# Fitting a minibinder to a YciI family protein

How does a small helical protein grip a surface crowded with charges? That was the problem posed by this site on a YciI family protein from Dasania, where acidic and basic side chains lay among a few nonpolar ones. Burying a polar group costs it its water, and a binder has to repay that cost.

Our target: MQFLVTALDGTDELAPQRRSDAREEHLKGAKALKDSGHILEVGPILSDDDKMIGSFILCEFDSRAALEDCLNNDIYSKTGVWVNIDIKPVKVAFR

Our 86-residue starting binder: SSSEEEELEEFRILIRELEEVVERLKKLAAYREDDLDAAIKIYERYLKRFEKIAEEGKATKFDLKAIRIIIKTLRKLADAVEKELQ

Folding the sequences together gives this model.
């Protein structure tokens, strides 16, 4: 099953520092998931002035529950980088 | 196992460190015009989550990593605010 995840950062003044401090660990986890075929594409969501304000994840999981467990164990969830997570089922037209 | 007990003991120490940094930020926030309350409230919620994990006796290596990252982030903020007040 394919999903588009839109995860948004907080809007408080500490939000950029939270993301910065956790980013190295997050990228290790994301690389592992990309290597296993779970992540198809991943990257930051940018504001109009090029600031990181969230993450997008295009992914494949056996179920929504498997995806939710994976997201809940992401360092960005555990350290409070992401404050809102939206999950939409999708179908990729071209790969 | 004794490794799990050592990790839980370390996690409890880190919870005390987080409590101390949050209290330091609350004191510093009283001296500023800009409001740190939103950031403080976020970390008070995470502090409660970590206390529950410790109460359940199930701190993972990932939980230790997360709380250390949070402590580092908050210490940087507290140090920066203190420097501004000098």
């Amino acid at each position: 099953m394919q999903f588009l995840v839109t995860a948004l950062d907080g809007t408080d003044e500490l939000a950029p520092q939270r993301r910065s401090d956790a980013r190295e660990e997050h990228l290790k986890g994301a690389k592992a998931l990309k290597d296993s075929g779970h992540i198809l594409e991943v990257g930051p969501i940018l504001s109009d002035d090029d600031k990181m304000i969230g993450s997008f994840i295009l992914c494949e999981f056996d179920s929504r529950a498997a995806l939710e467990d994976c997201l809940n164990n992401d360092i960005y969830s555990k350290t409070g980088v992401w404050v809102n997570i939206d999950i939409k089922p999708v179908k990729v037209a071209f790969r | 196992s004794s490794s799990e007990e050592e990790e839980l003991e370390e996690f409890r120490i880190l919870i005390r460190e987080l409590e101390e940094v949050v209290e330091r930020l609350k004191k510093l926030a009283a001296y500023r015009e800009d409001d740190l309350d939103a950031a403080i409230k976020i970390y008070e919620r995470y502090l409660k989550r970590f206390e529950k994990i410790a109460e359940e006796g199930k701190a993972t290596k990932f939980d230790l990593k997360a709380i250390r990252i949070i402590i580092k982030t908050l210490r940087k903020l507290a140090d920066a605010v203190e420097k501004e007040l000098q």

Every structure and binding effect you will meet was computed, and none was measured. The starting design, which had no reliable docked position, served as the current lead at the outset.

## 1. I69L and K72A

With I69L and K72A, the mutant was predicted to bind less well than the start. These substitutions reshaped one side chain and removed a charge in the binder's third helix. Neither design docked convincingly, so contacts offered no explanation.

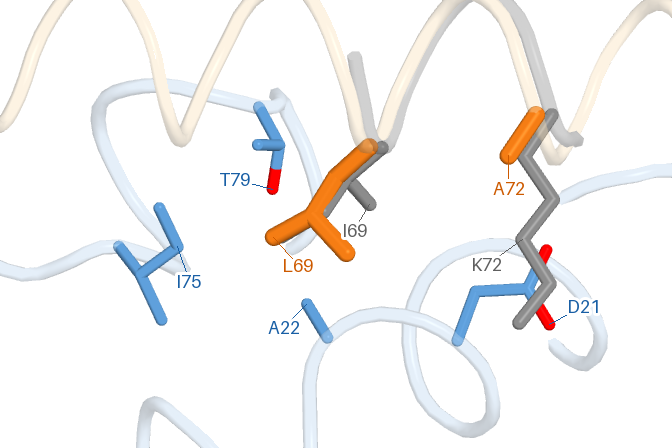
I69L and K72A by target Asp21, Ala22, Ile75 and Thr79, with old side chains gray, new ones orange and target residues blue. These views use one predicted model apiece and draw its polar contacts as dashes; only those that persist from model to model count as bonds in the text.

## 2. I69V and K72N

I69V and K72N were expected to leave the binder less able to bind. A smaller branched residue and a neutral amide again gave no dependable pose, and the starting design stayed.

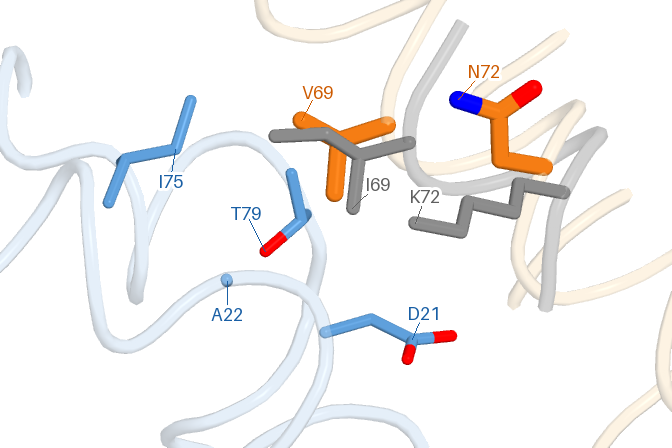
I69V and K72N by target Asp21, Ala22, Ile75 and Thr79.

## 3. A39T and I70T

When the binder took on A39T and I70T, its predicted engagement was enhanced. Now we had a pose. Thr39, in the second helix, hydrogen-bonded to target Asp12 and packed against Leu14, plausibly suiting a spot that wanted both a hydroxyl and a methyl. Thr70, in the third, only grazed target Lys78 and Thr79. The credit could not be divided, and this mutant became the current lead.

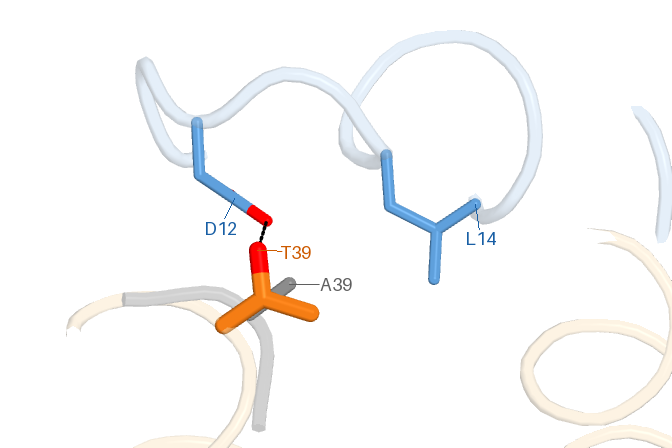
A39T by target Asp12 and Leu14.

## 4. A66V and L74I

With A66V and L74I present, the modelled grip held about steady. In the third helix, Val66 kept alanine's contact with target Lys78 and added Ile75, while Ile74 gave up leucine's faint touch on target Leu14. Elsewhere, binder Arg49 and Lys72 gained contacts as Thr39 and Tyr43 lost some, perhaps an even trade. Neither substitution was kept.

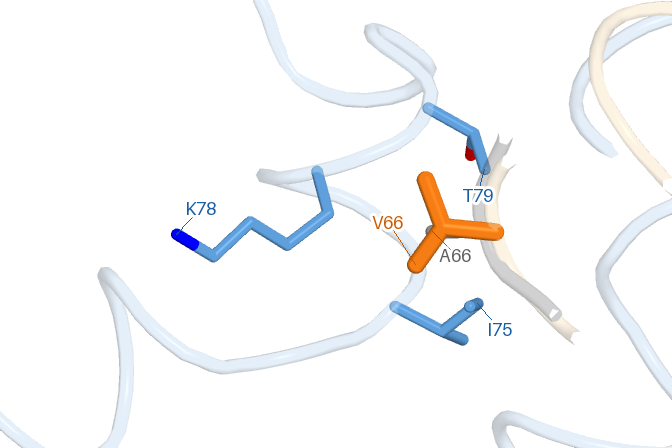
A66V by target Ile75, Lys78 and Thr79.

## 5. R32N and T73F

R32N and T73F gave a far poorer predicted binder than the current lead. Arg32, in the first helix, had formed a salt bridge with target Glu13. Thr73, in the third, had nestled against target Leu14, Gln17 and Arg18 while hydrogen-bonding to Asp21. The pose dissolved, possibly because phenylalanine was bulky and lacked that hydroxyl, though the lost charge could have contributed.

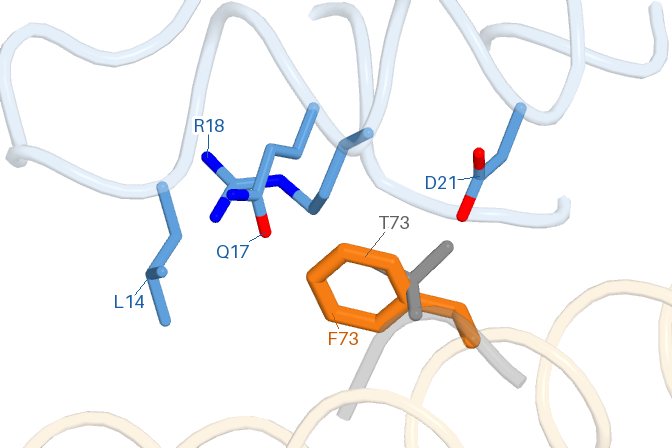
T73F by target Leu14, Gln17, Arg18 and Asp21.

## 6. Y46K and T70Q

Y46K and T70Q were expected to leave the binder much less able to bind. Binder Tyr46 had hydrogen-bonded to the backbone of target Ser77 and leaned on Lys78 and Gly80. A lysine there may have been repelled by target Lys78, or the longer Gln70 may have crowded the same stretch. No credible pose remained.

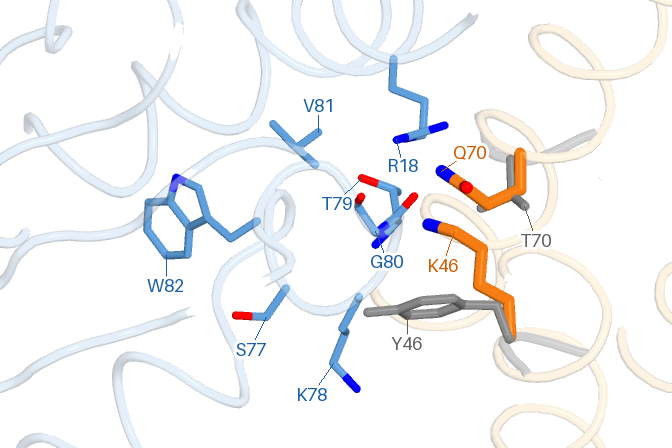
Y46K and T70Q, overlaid on the earlier pose, by target Arg18 and Ser77 through Trp82.

## 7. R49N and T73S

With R49N and T73S, predicted engagement was impaired. Asn49, in the second helix, lost arginine's light contact with target Ser77. Ser73 still hydrogen-bonded to target Asp21 but no longer packed against Leu14, Gln17 and Arg18. That suggested threonine's methyl mattered, although this pair could not prove it.

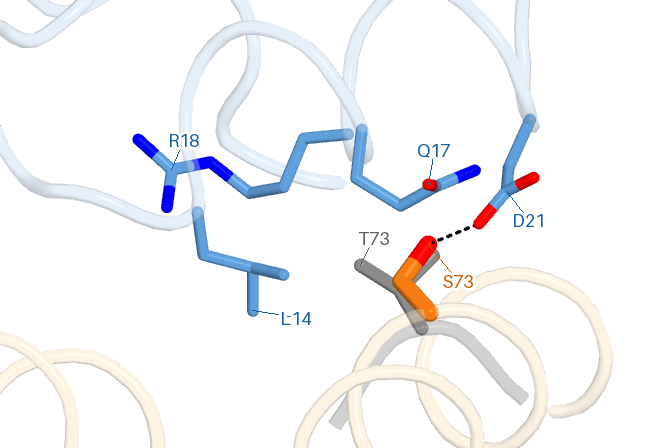
T73S by target Leu14, Gln17, Arg18 and Asp21.

## 8. T73D

T73D alone loosened the modelled hold sharply. Consider what it did: it put a carboxylate where the binder's hydroxyl had met target Asp21. Repulsion between the acids, along with lost packing, probably explained why the mutant no longer docked reliably.

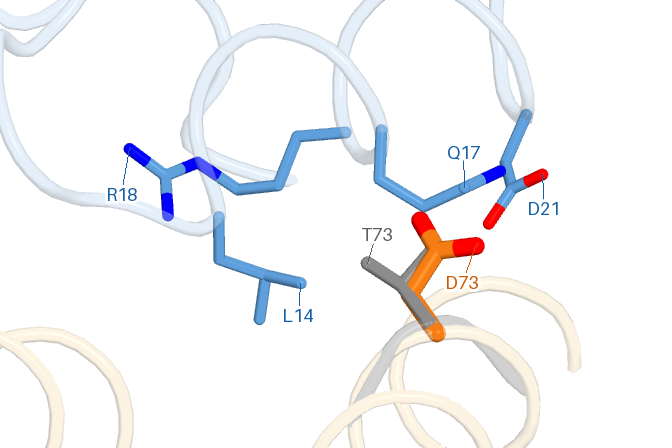
T73D, overlaid on the earlier pose, by target Leu14, Gln17, Arg18 and Asp21.

## 9. A66L

The A66L mutant was predicted to fall far behind the current lead. Binder Ala66 had sat against target Lys78, and with leucine there was no trustworthy pose. Since valine had been tolerated alongside L74I, the space seemed to admit only a short side chain.

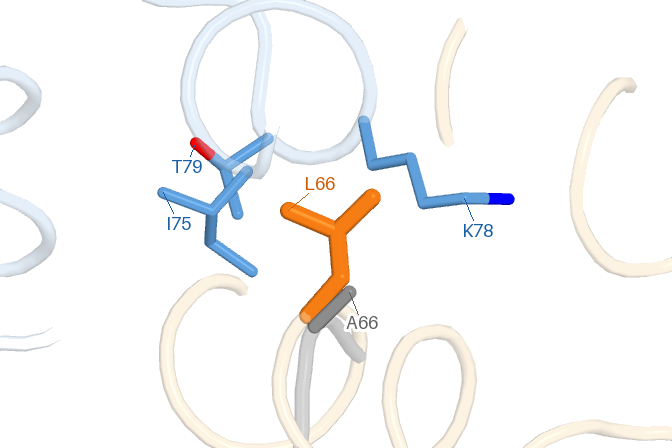
A66L, overlaid on the earlier pose, by target Ile75, Lys78 and Thr79.

## 10. F62I and T73S

F62I and T73S were expected to leave the binder about as able to bind as before. Phe62, in the third helix, had touched target Glu25, Ile75 and Lys78, whereas isoleucine reached only Lys78. Ser73 again kept the bond to target Asp21 without the packing. Were both harmless, or did they cancel? This mutant could not tell us and was set aside.

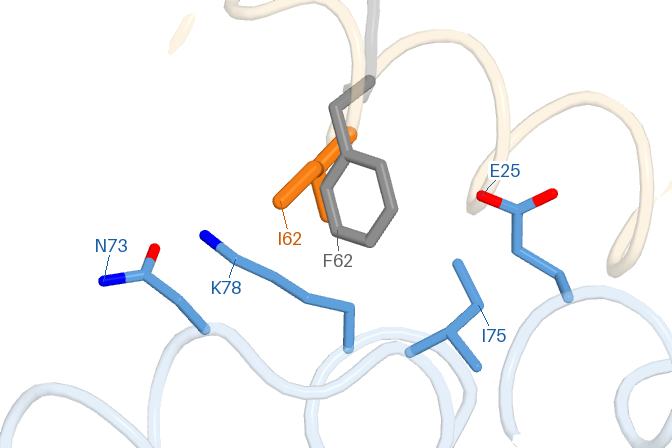
F62I by target Glu25, Asn73, Ile75 and Lys78.

## 11. R32H and A66Y

With R32H and A66Y, computed engagement was severely impaired. The pose vanished, and with it binder Arg32's salt bridge to target Glu13. Tyrosine plausibly overfilled alanine's place against target Lys78, echoing leucine, though its effect was not isolated.

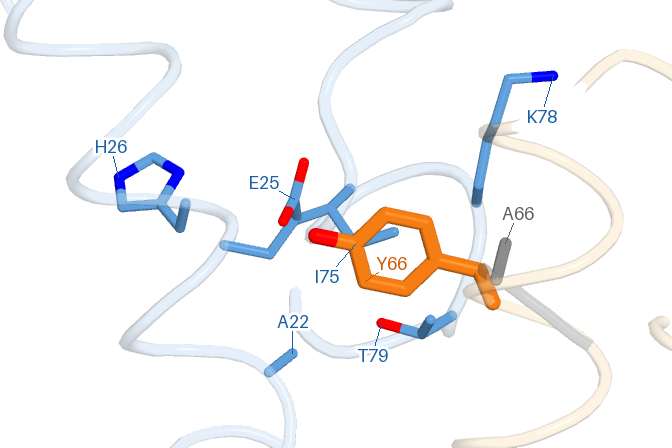
A66Y, overlaid on the earlier pose, by target Ala22, Glu25, His26, Ile75, Lys78 and Thr79.

## 12. F62I

F62I by itself tightened the predicted hold greatly. Ile62 again touched only target Lys78, but binder Tyr46 and Arg49 gained hydrogen bonds to the backbone of target Gly80 and Lys78, respectively, while Thr39 lost its bond to Asp12. Perhaps removing the ring let the binder settle differently. This became the current lead, and it implied that T73S had cancelled the benefit in mutant 10.

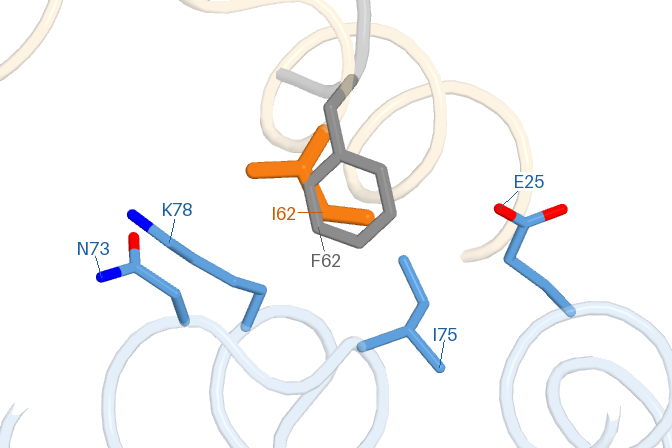
F62I by target Glu25, Asn73, Ile75 and Lys78.

## 13. D63P

D63P made a much weaker predicted binder than the current lead. Binder Asp63 had formed a salt bridge with target Lys78. Proline removed the charge and may also have distorted the third helix, and either could explain why no reliable pose was found.

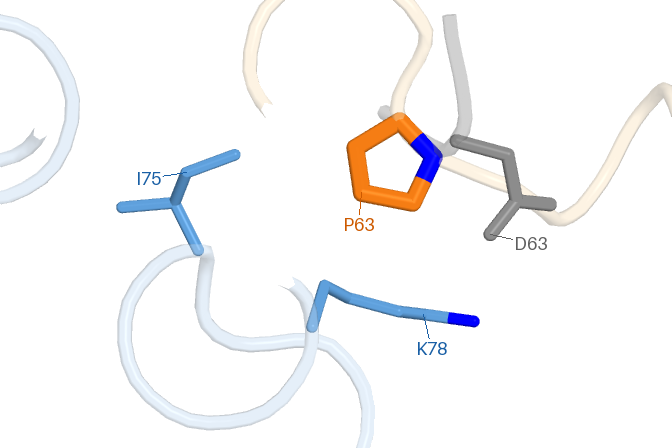
D63P, overlaid on the earlier pose, by target Ile75 and Lys78.

## 14. K83E

K83E was expected to leave binding essentially unchanged. Near the end of the binder's third helix, neither side chain made steady contact with the target, presumably why reversing the charge mattered little. Binder Arg49 lost its backbone bond to target Lys78 at no evident cost. Lys83 stayed.

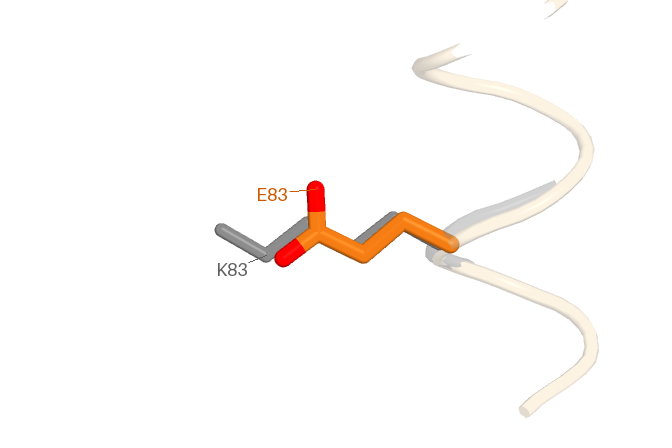
K83E, with no target residue close enough to draw.

## 15. I42H and Y46L

When the second helix took on I42H and Y46L, predicted engagement was enhanced. Ile42 had simply rested on target Asp12; histidine packed against target Arg18 and Gly80, hydrogen-bonding to the former and to the latter's backbone. Leu46 gave up tyrosine's contacts with Gly80 and packed on target Thr79. Binder Thr39 regained its bond to Asp12, while Arg49 lost its bond to Lys78. Histidine seemed to inherit tyrosine's polar job, and the pair went forward together as the current lead.

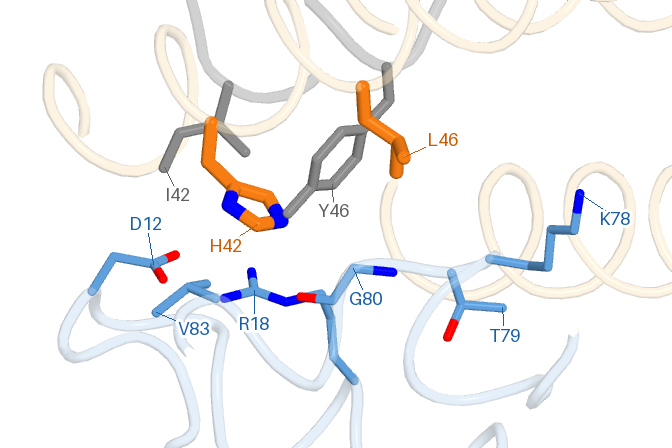
I42H and Y46L by target Asp12, Arg18, Lys78, Thr79, Gly80 and Val83.

## 16. L8I and R32A

With L8I and R32A in the first helix, the modelled grip stayed much the same. Position 8 had no steady target contact either way, and Arg32 by now only brushed target Glu13, so it apparently had little to lose. Binder Asp34 came near that like-charged glutamate, and Tyr43 lost contact with target Arg18. The current lead stood.

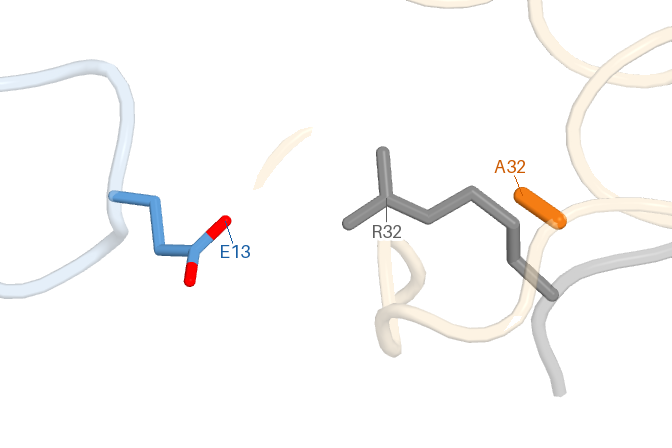
R32A by target Glu13.

## 17. R32Y and T73H

The R32Y and T73H mutant was predicted to trail the current lead badly. Tyr32 made no steady contact. His73 retained target Asp21, Gln17 and Arg18 but lost Leu14, as did binder Tyr43, and binder Ile69 came away from target Asp21 and Ala22. The larger ring at 73 may have wedged the surfaces apart, though R32Y could have contributed.

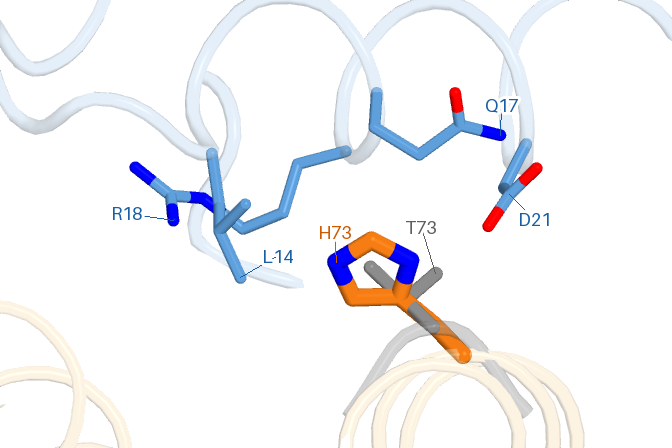
T73H by target Leu14, Gln17, Arg18 and Asp21.

## What the target asked for

The best design was mutant 15, carrying A39T, I42H, Y46L, F62I and I70T. It had a confident modelled interface and was predicted to bind far better than the start.

Its sequence: SSSEEEELEEFRILIRELEEVVERLKKLAAYREDDLDATIKHYERLLKRFEKIAEEGKATKIDLKAIRITIKTLRKLADAVEKELQ

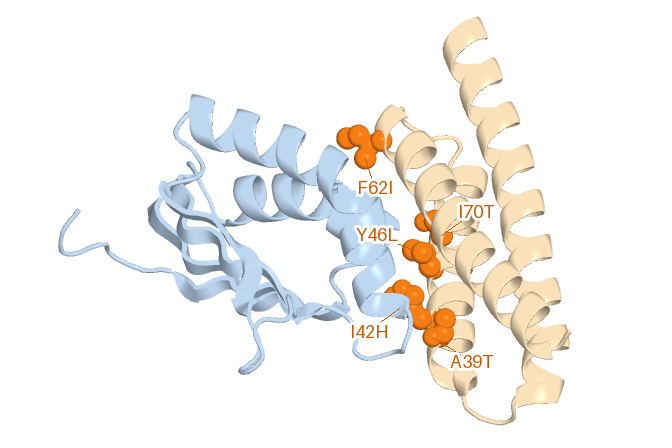
The final complex, with the target pale blue, the binder pale orange and side chains changed from the start as orange spheres.

So what should you take away? The predictions favored a face built from the binder's second and third helices. On the second, Thr39 and His42 combined packing with hydrogen bonds to target Asp12, Arg18 and Gly80. Tyr43 covered target Leu14 and Arg18, Leu46 met Thr79, and Arg49 reached the Ser77 backbone.

On the third helix, the models preferred threonine at 73, with a hydroxyl for target Asp21 and a methyl for packing. They favored a small residue at 66 and isoleucine over phenylalanine at 62. Nonpolar Ile69 lay against target Asp21, Ala22, Ile75 and Thr79, and Leu77 against Leu14. Binder Asp63, Lys65 and Lys76 supplied opposite charges for target Lys78, Glu25 and Asp21, respectively.

The predictions argued against an acid at 73, bulk at 66 and proline at 63, and, less directly, against serine or a ring at 73. Close fit and matched chemistry appeared to matter more than side-chain size.